# Reshaping an antibody interface against a Ground-like domain

Target, a Ground-like domain-containing protein from Spirurina: MRRPVVSATPASTTSTQTARKARGAVTISENKCNSIILEDLLTKNINETDPVASKRAIHKAAQEQVNDAVIDIICSDAGFTYIVSTSEYCEAQKEKVICFIYKKP

Starting antibody Fv: VH: QVQLQQSGDDLVKPGASVKLSCKASGYTFTDYVIDWIKQRPGQGLEWIGRIFTLSESTYYNEIFKGKATLTVDISSSTAYIQLSSLSSEDSAVYFCARPTQTPYNFDYWGQGTSVTVSS VL: DIQMTQSPASLSASVGETVTITCRTSGDIFNNLAWYQQKQGKSPQLLVYNADNLADGVPSRFSGSGSVTQYTLKISSLQPEDFGNYYCQHTYNKPYTFGGGTKVEIK

Predicted structure:
């Protein structure tokens, strides 16, 4: 789900689509992350094997460490894609678990 | 000016451990991550991992899990790498680097510390 | 992991020549590519970031280009101080991998 099947990146070719792993979530920019604070939060709290536990731990930690904004969190071990409008965001991964966090406008 | 001053070279025996240091100056230590990079003689560069200096959380390249341990001492603005169970493949120059804040570009590097594991 | 294939492994050129080094990636890195110069016994120095942005203080004879999975460092009008090793690196996702390097020798 997070793994983009659309080959926007090797956009011109589809020759090995069946074996290709997704490259990660698509953001509104080419960078996956624009905040060290959010990246640290994800890195500290992602459980490598459990996206639900990750999401809960990140949410709890964010309430203390990112108290100037309302945040949304998505974690998955199956991939996902997203488009969001935000000034501060970060995607990070540990093993199979990928999480995306952003400050709601 | 931003400086990363690394500890002096070490000659160590197989099976031992070594702890290398990287003292930062010229900037607010907790505002930036510290990354570590390995370079074996005549070989390319390998990214070891990252430490978030404020929270002390770490992220390792999988091939260095169990080999490298990254720590910091915030009060002295110093990052450390400990290498365990040393073998000849650990003989290398080890660099610390302070990337820019995101997106990360590796614009400041320490001078490197050479570790030689002799049998 | 994204693999980085750098070519050529070595080259020799005369002062004043233009040289090109190529870096291919095993997947799209969305222009998250840097180039470094490393002289013998020294730490790497950033030349180019985000594929085509020159780092501060880097001479304009260096330029980066490319996209998706193929990136190029060009050195126009090669100078004696340009010999050394050159590395590409991606910072799209962890681990941040480097190319194998290119040794540039001045004839």
């Amino acid at each position: 789900m997070r793994r983009p099947v659309v080959s926007a990146t090797p956009a011109s070719t589809t020759s090995t689509q069946t074996a290709r792993k997704a490259r990660g979530a698509v953001t509104i920019s080419e960078n996956k992350c624009n905040s060290i604070i959010l990246e640290d939060l994800l890195t500290k709290n992602i459980n490598e094997t459990d996206p639900v536990a990750s999401k809960r731990a990140i949410h709890k930690a964010a309430q203390e460490q990112v108290n100037d904004a309302v945040i949304d969190i998505i974690c998955s071990d199956a991939g996902f894609t997203y488009i969001v409008s935000t000034s501060e965001y970060c995607e990070a991964q540990k093993e199979k678990v990928i999480c995306f966090i952003y400050k709601k406008p | 000016q931003v400086q990363l001053q690394q500890s002096g070279d070490d000659l160590v025996k197989p099976g031992a451990s070594v702890k290398l240091s990287c003292k930062a100056s010229g900037y607010t230590f907790t505002d930036y991550v510290i990354d570590w990079i390995k370079q074996r003689p005549g070989q390319g560069l390998e990214w070891i991992g990252r430490i978030f200096t404020l929270s002390e959380s770490t992220y390792y390249n999988e091939i260095f899990k169990g080999k490298a341990t990254l720590t910091v001492d915030i009060s002295s603005s110093t990052a450390y790498i400990q290498l365990s169970s040393l073998s000849s493949e650990d003989s290398a120059v080890y660099f610390c680097a302070r990337p820019t804040q995101t997106p990360y570009n590796f614009d400041y590097w320490g001078q490197g510390t050479s570790v030689t594991v002799s049998s | 992991d994204i693999q980085m294939t750098q070519s050529p492994a070595s080259l020799s050129a005369s002062v004043g020549e233009t040289v090109t080094i190529t870096c291919r990636t095993s997947g799209d890195i969305f222009n998250n590519l840097a180039w470094y110069q490393q002289k013998q016994g020294k730490s790497p120095q950033l030349l180019v970031y985000n594929a085509d942005n020159l780092a501060d203080g880097v001479p304009s004879r260096f330029s980066g280009s490319g996209s998706v999975t193929q990136y190029t460092l060009k050195i126009s009008s090669l100078q004696p101080e340009d010999f050394g090793n050159y590395y590409c690196q991606h910072t799209y996702n962890k681990p941040y991998t480097f190319g194998g390097g290119t040794k540039v020798e001045i004839k």

Binder residues are marked HC (heavy chain) or LC (light chain), and unmarked residues belong to the target. Numbering runs sequentially along each chain.

The site joined a loop, E30 to S35, to a helical face bearing I36, E39, D40, T43 and K44. At the start, CDR-H2 lay against the helix, CDR-H3 spanned loop and helix, and the light chain reached E30 and K32. HC R50 and LC K94 both formed salt bridges with E39.

Every structure and binding outcome here came from computation rather than experiment. Each trial was built on, and compared with, the best design so far, called the baseline.

## 1. HC F52→W and HC Y59→A

The variant with HC F52→W and HC Y59→A showed much poorer predicted binding. HC F52 had rested against E39, D40 and T43, and HC Y59 against T43. Enlarging one ring while removing the other may have spoiled the fit to the helix, but no reliable structure emerged.

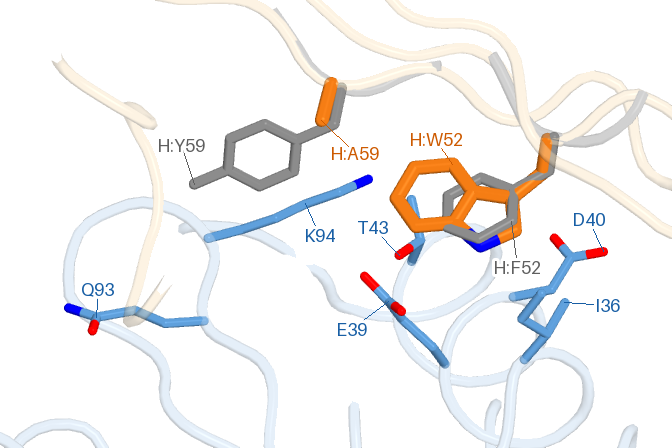
HC F52→W and HC Y59→A overlaid on the baseline pose near E39, D40 and T43, with old side chains gray, new ones orange and target residues blue. Dashes in these pictures mark polar contacts in a single prediction; the text follows the consensus of the predictions, so the two can differ.

## 2. HC S57→A and LC F30→R

Set against the baseline, HC S57→A with LC F30→R gave superior predicted binding, and both edits were kept. HC A57 gave up a hydrogen bond to D40 but packed against T43 as well as K44. LC R30 lost the ring's contact with T9 and gained a salt bridge and a backbone hydrogen bond with E30. Either the packing or the charge pairing could have helped.

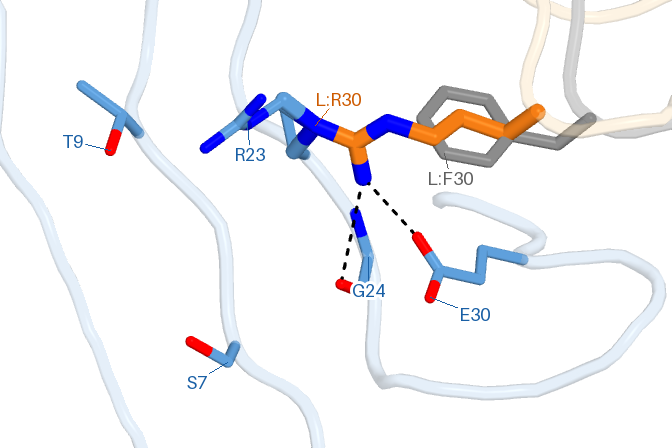
LC F30→R, shown with target T9 and E30.

## 3. HC D31→G and HC V33→A

HC D31→G and HC V33→A severely compromised predicted affinity. Both original residues had only grazed I36. The alanine now packed against it, while the glycine made no lasting contact. The binder shifted, losing the salt bridge from HC K65 to E95 and a hydrogen bond to N34. Glycine may have loosened CDR-H1, though the contacts did not settle the cause.

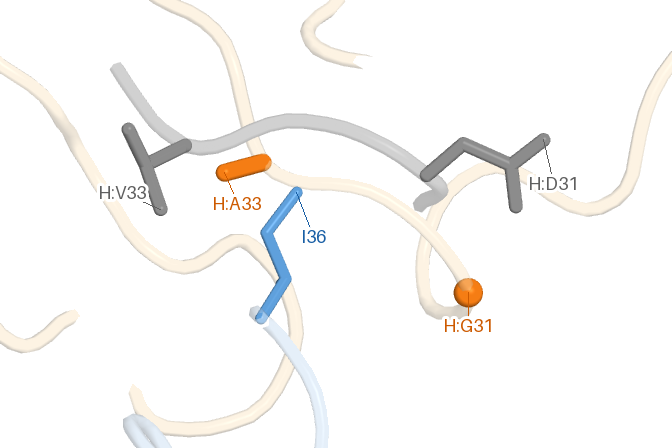
HC D31→G and HC V33→A, shown with target I36.

## 4. HC S55→K and LC R30→H

Upon HC S55→K and LC R30→H, the complex was predicted to form far less readily. The serine had hydrogen-bonded to D40, and the arginine had paired with E30. The variant could not be placed with confidence. Lysine was perhaps too long for the serine's niche, and a mostly neutral histidine would replace arginine's charge poorly.

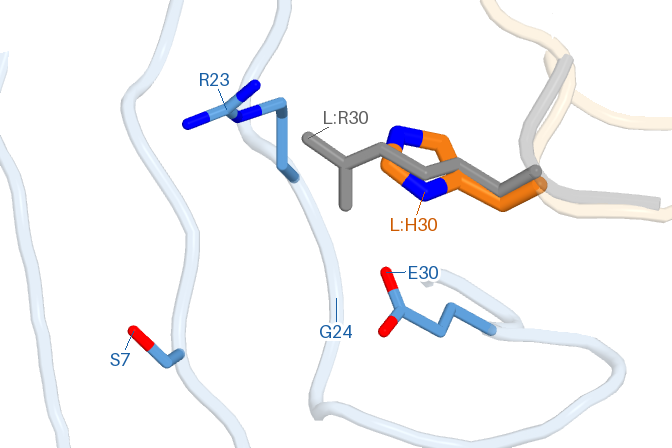
LC R30→H overlaid on the baseline pose, with target R23 and E30.

## 5. HC V33→A, HC P99→I and LC N93→D

The variant combining HC V33→A, HC P99→I and LC N93→D showed better predicted binding and became the baseline. LC D93 turned a marginal contact with K32 into a salt bridge. HC I99 reached the hydrophobic I36, which the proline had not, while HC A33 only brushed it. Either new contact was a plausible source of the gain.

The pose shifted and shed the same E95 and N34 bonds as in trial 3. Those losses and the alanine were thus tolerable here, casting suspicion on that trial's glycine.

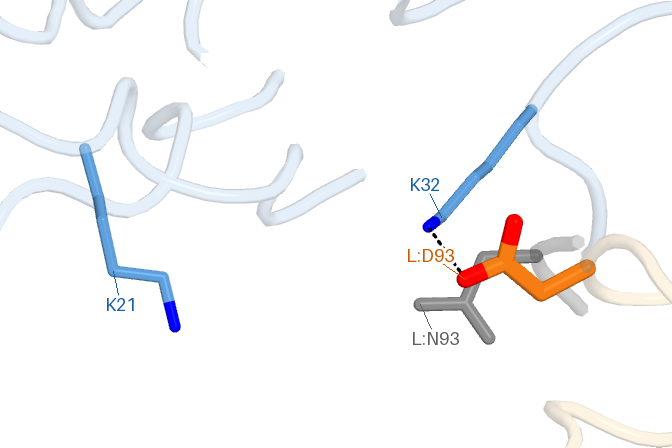
LC N93→D, shown with target K21 and K32.

## 6. HC D31→N and HC Y104→N

Compared with the baseline, HC D31→N with HC Y104→N was superior in modelled binding, and both were carried forward. HC N31 still just grazed I36. The tyrosine had made extensive contacts from C33 to I36 and with E39, whereas HC N104 merely skimmed target N31.

However, the binder resettled: HC A33 packed against I36, HC T102 met N34, and HC Q101 bonded to I36 backbone to backbone. Removing the bulky ring may have let its neighbours sit better.

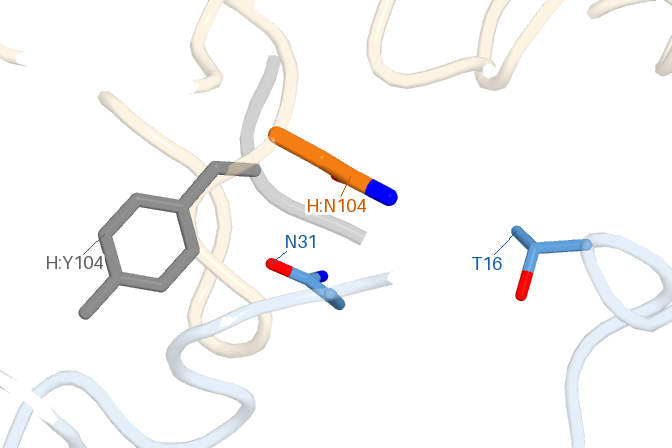
HC Y104→N with target T16 and N31, the old binder overlaid on the new pose.

## 7. HC F52→N and LC N50→T

HC F52→N and LC N50→T sharply reduced expected affinity, leaving no dependable pose. The phenylalanine had covered I36, E39, D40 and T43, while LC N50 had no stable contact. The likelier cause was that a small polar amide could not replace the ring's broad packing surface.

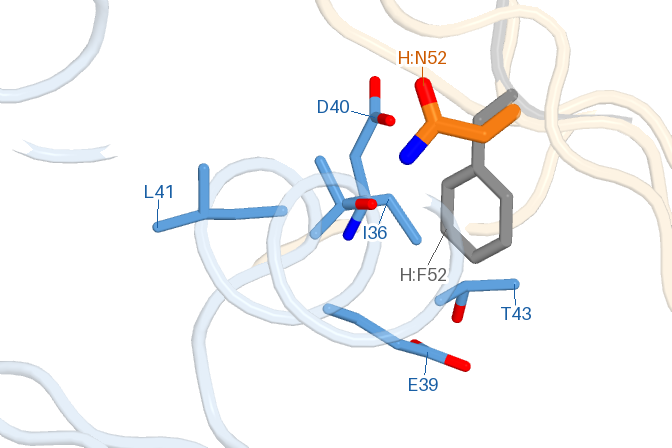
HC F52→N overlaid on the baseline pose, with target I36, E39, D40 and T43.

## 8. LC N53→F and LC Y92→D

With LC N53→F and LC Y92→D, the complex was expected to form much less readily. LC position 53 engaged the target neither before nor after. LC Y92 had lain against K32, but aspartate scarcely reached it, and the pose moved. Despite its complementary charge, the short acid apparently could not substitute for a ring along the lysine.

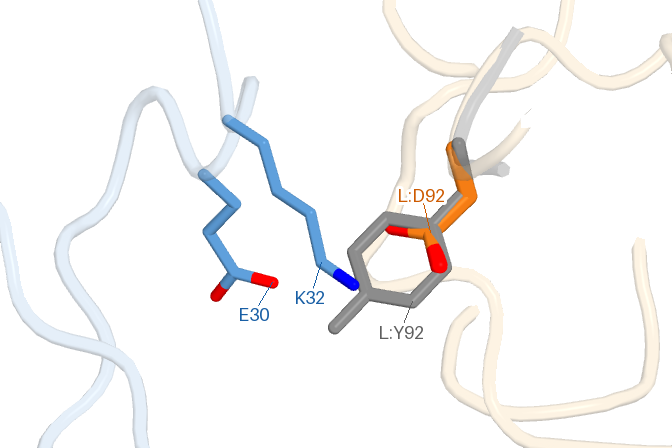
LC Y92→D with target E30 and K32, the old binder overlaid on the new pose.

## 9. HC A33→K and LC R30→F

The variant with HC A33→K and LC R30→F showed far poorer computed binding and no trustworthy pose. HC A33 had packed against I36, and LC R30, by now without its salt bridge, against E30. Crowding a long, charged lysine against hydrophobic I36 was a plausible penalty.

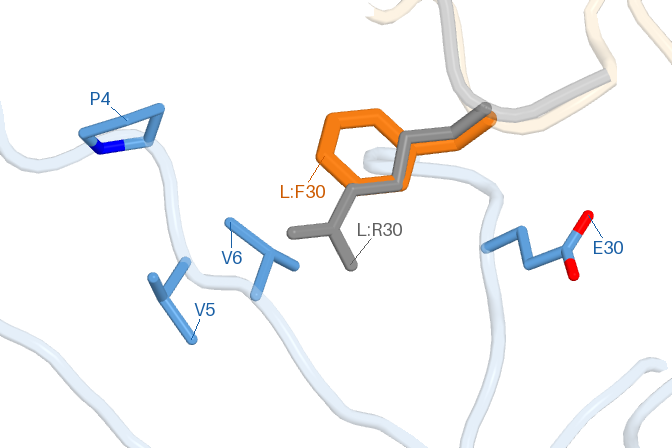
LC R30→F overlaid on the baseline pose, with target V5, V6 and E30.

## 10. HC L54→D and LC D93→W

Against the baseline, HC L54→D with LC D93→W was far inferior in predicted binding. The binder adopted a different pose. LC W93 lay against D40 and K44, abandoning the K32 salt bridge, and HC position 54 moved from the fringe of D40 to that of N31 and C33. Losing the bridge, or repulsion between HC D54 and D40, may have displaced it.

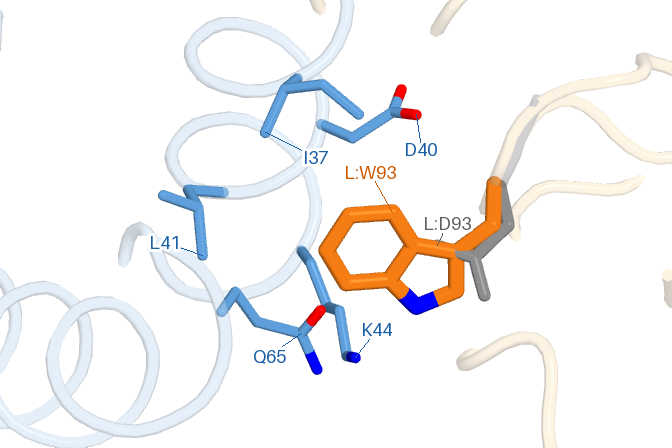
LC D93→W with target D40 and K44, the old binder overlaid on the new pose.

## 11. HC L54→D and HC Y59→E

HC L54→D and HC Y59→E greatly weakened predicted affinity. The leucine had lightly touched D40, and the tyrosine Q93 and K94. No convincing complex emerged, but two added negative charges would be expected to suit a helix bearing E39 and D40 poorly.

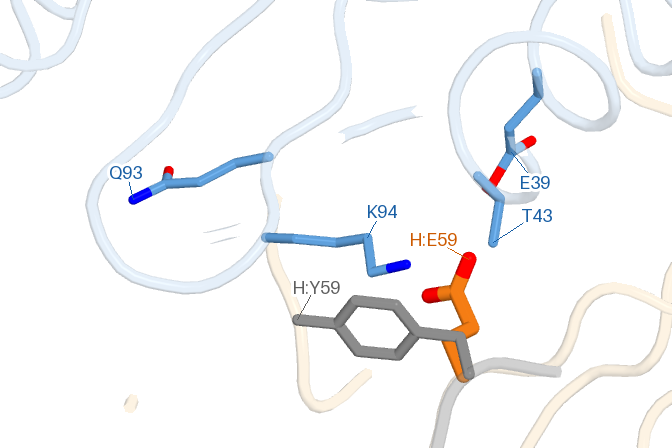
HC Y59→E overlaid on the baseline pose, with target E39, T43, Q93 and K94.

## 12. HC P103→T and LC R30→F

Upon HC P103→T and LC R30→F, the modelled complex formed less readily. The proline had nestled against C33 through I36; threonine held none of these contacts, and HC T102 lost N34. LC F30 kept E30 and added I28, so the loss more probably lay in CDR-H3. This milder decline also pointed to HC K33 as a liability in trial 9.

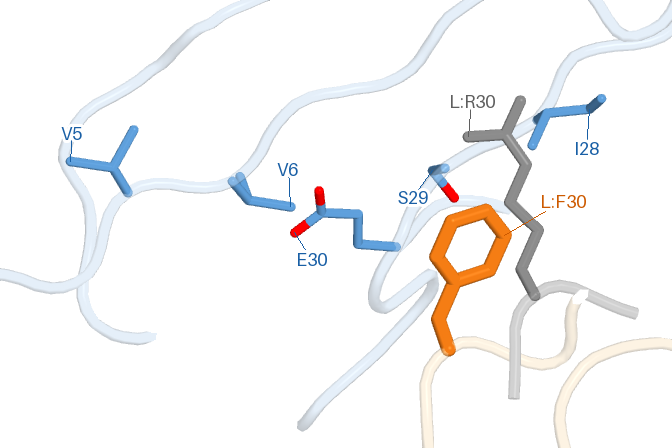
LC R30→F, shown with target I28 and E30.

## 13. HC N104→Y and LC Y92→W

The variant with HC N104→Y and LC Y92→W showed poorer predicted binding. The restored tyrosine regained hydrogen bonds to S35 and E39, and LC W92 covered N31 and K32. Yet the pose shifted, undoing the backbone pairing of HC Q101 with I36 and CDR-H3 packing at N34. This mirrored trial 6, although the tryptophan may have contributed.

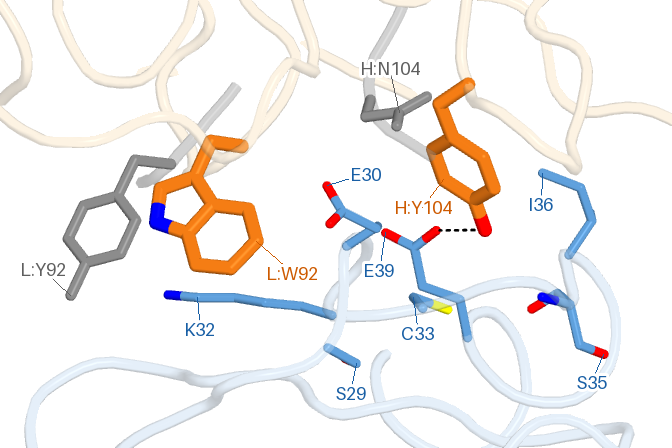
HC N104→Y and LC Y92→W, shown with target K32, S35, I36 and E39.

## 14. HC Y32→N, HC P103→I and LC Y92→S

Beside the baseline, HC Y32→N with HC P103→I and LC Y92→S had far inferior computed binding. HC N32 gained only a faint touch on I36. Isoleucine lost the proline's contacts, serine hardly reached K32, and HC A33 and HC T102 lost their packing. Since threonine had also disengaged, proline's rigid shape may have mattered more than hydrophobicity.

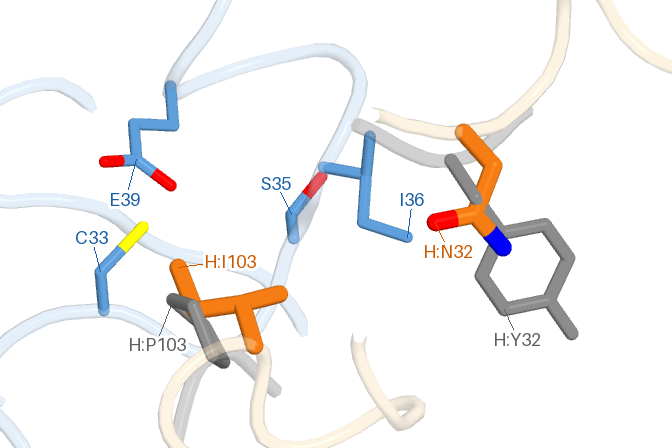
HC P103→I and HC Y32→N with target C33, S35 and I36, the old binder overlaid on the new pose.

## 15. HC F52→H, HC S55→N and HC T102→L

HC F52→H, HC S55→N and HC T102→L heavily compromised predicted affinity. These positions had supplied packing on the helix, a hydrogen bond to D40 and contact with N34, respectively. Without a reliable pose the cause stayed unclear, though histidine's smaller, more polar ring may have covered the helix less well.

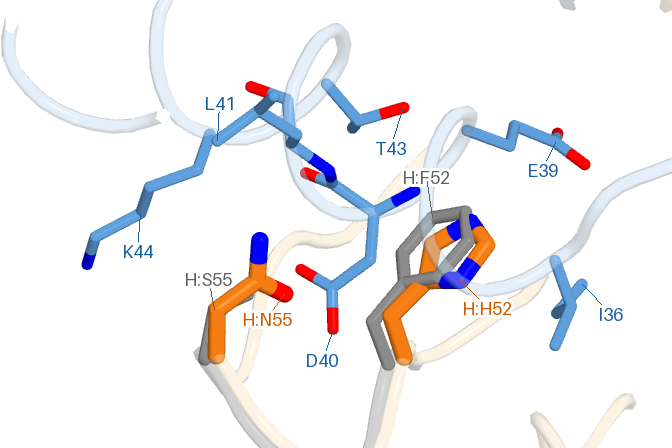
HC F52→H and HC S55→N overlaid on the baseline pose, with target I36, D40, T43 and K44.

## The final design and what the target favors

The best design came from trial 6, with predicted binding far better than at the start. It carried HC D31→N, HC V33→A, HC S57→A, HC P99→I, HC Y104→N, LC F30→R and LC N93→D.

Final sequence: VH: QVQLQQSGDDLVKPGASVKLSCKASGYTFTNYAIDWIKQRPGQGLEWIGRIFTLSEATYYNEIFKGKATLTVDISSSTAYIQLSSLSSEDSAVYFCARITQTPNNFDYWGQGTSVTVSS VL: DIQMTQSPASLSASVGETVTITCRTSGDIRNNLAWYQQKQGKSPQLLVYNADNLADGVPSRFSGSGSVTQYTLKISSLQPEDFGNYYCQHTYDKPYTFGGGTKVEIK

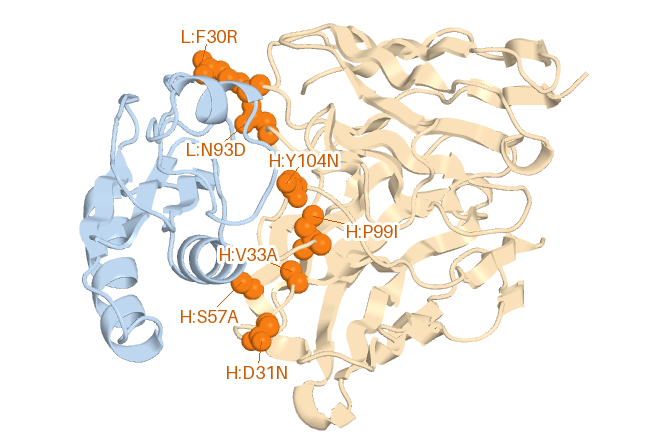
The final complex, with the target pale blue, the binder pale orange and side chains changed from the start as orange spheres.

Because edits always came in groups, preferences at single positions remain inferences. On the helix, the predictions favored phenylalanine at HC 52, a small hydrogen-bonding serine at HC 55, and compact alanines at HC 33 and HC 57. The positive HC R50 and LC K94 paired with E39, though neither was varied.

Along the loop, they favored proline at HC 103 and a modest side chain at HC 104, with HC Q101 and HC T102 seated against I36 and N34. K32 was best served by tyrosine at LC 92 beside an acid at LC 93, and E30 by arginine at LC 30.

The predictions disfavored designs that replaced HC F52, HC P103 or LC Y92, added acids to CDR-H2, or put lysine at HC 33 or HC 55. They also suggested avoiding a large residue whose own contacts come at the expense of its neighbours' fit.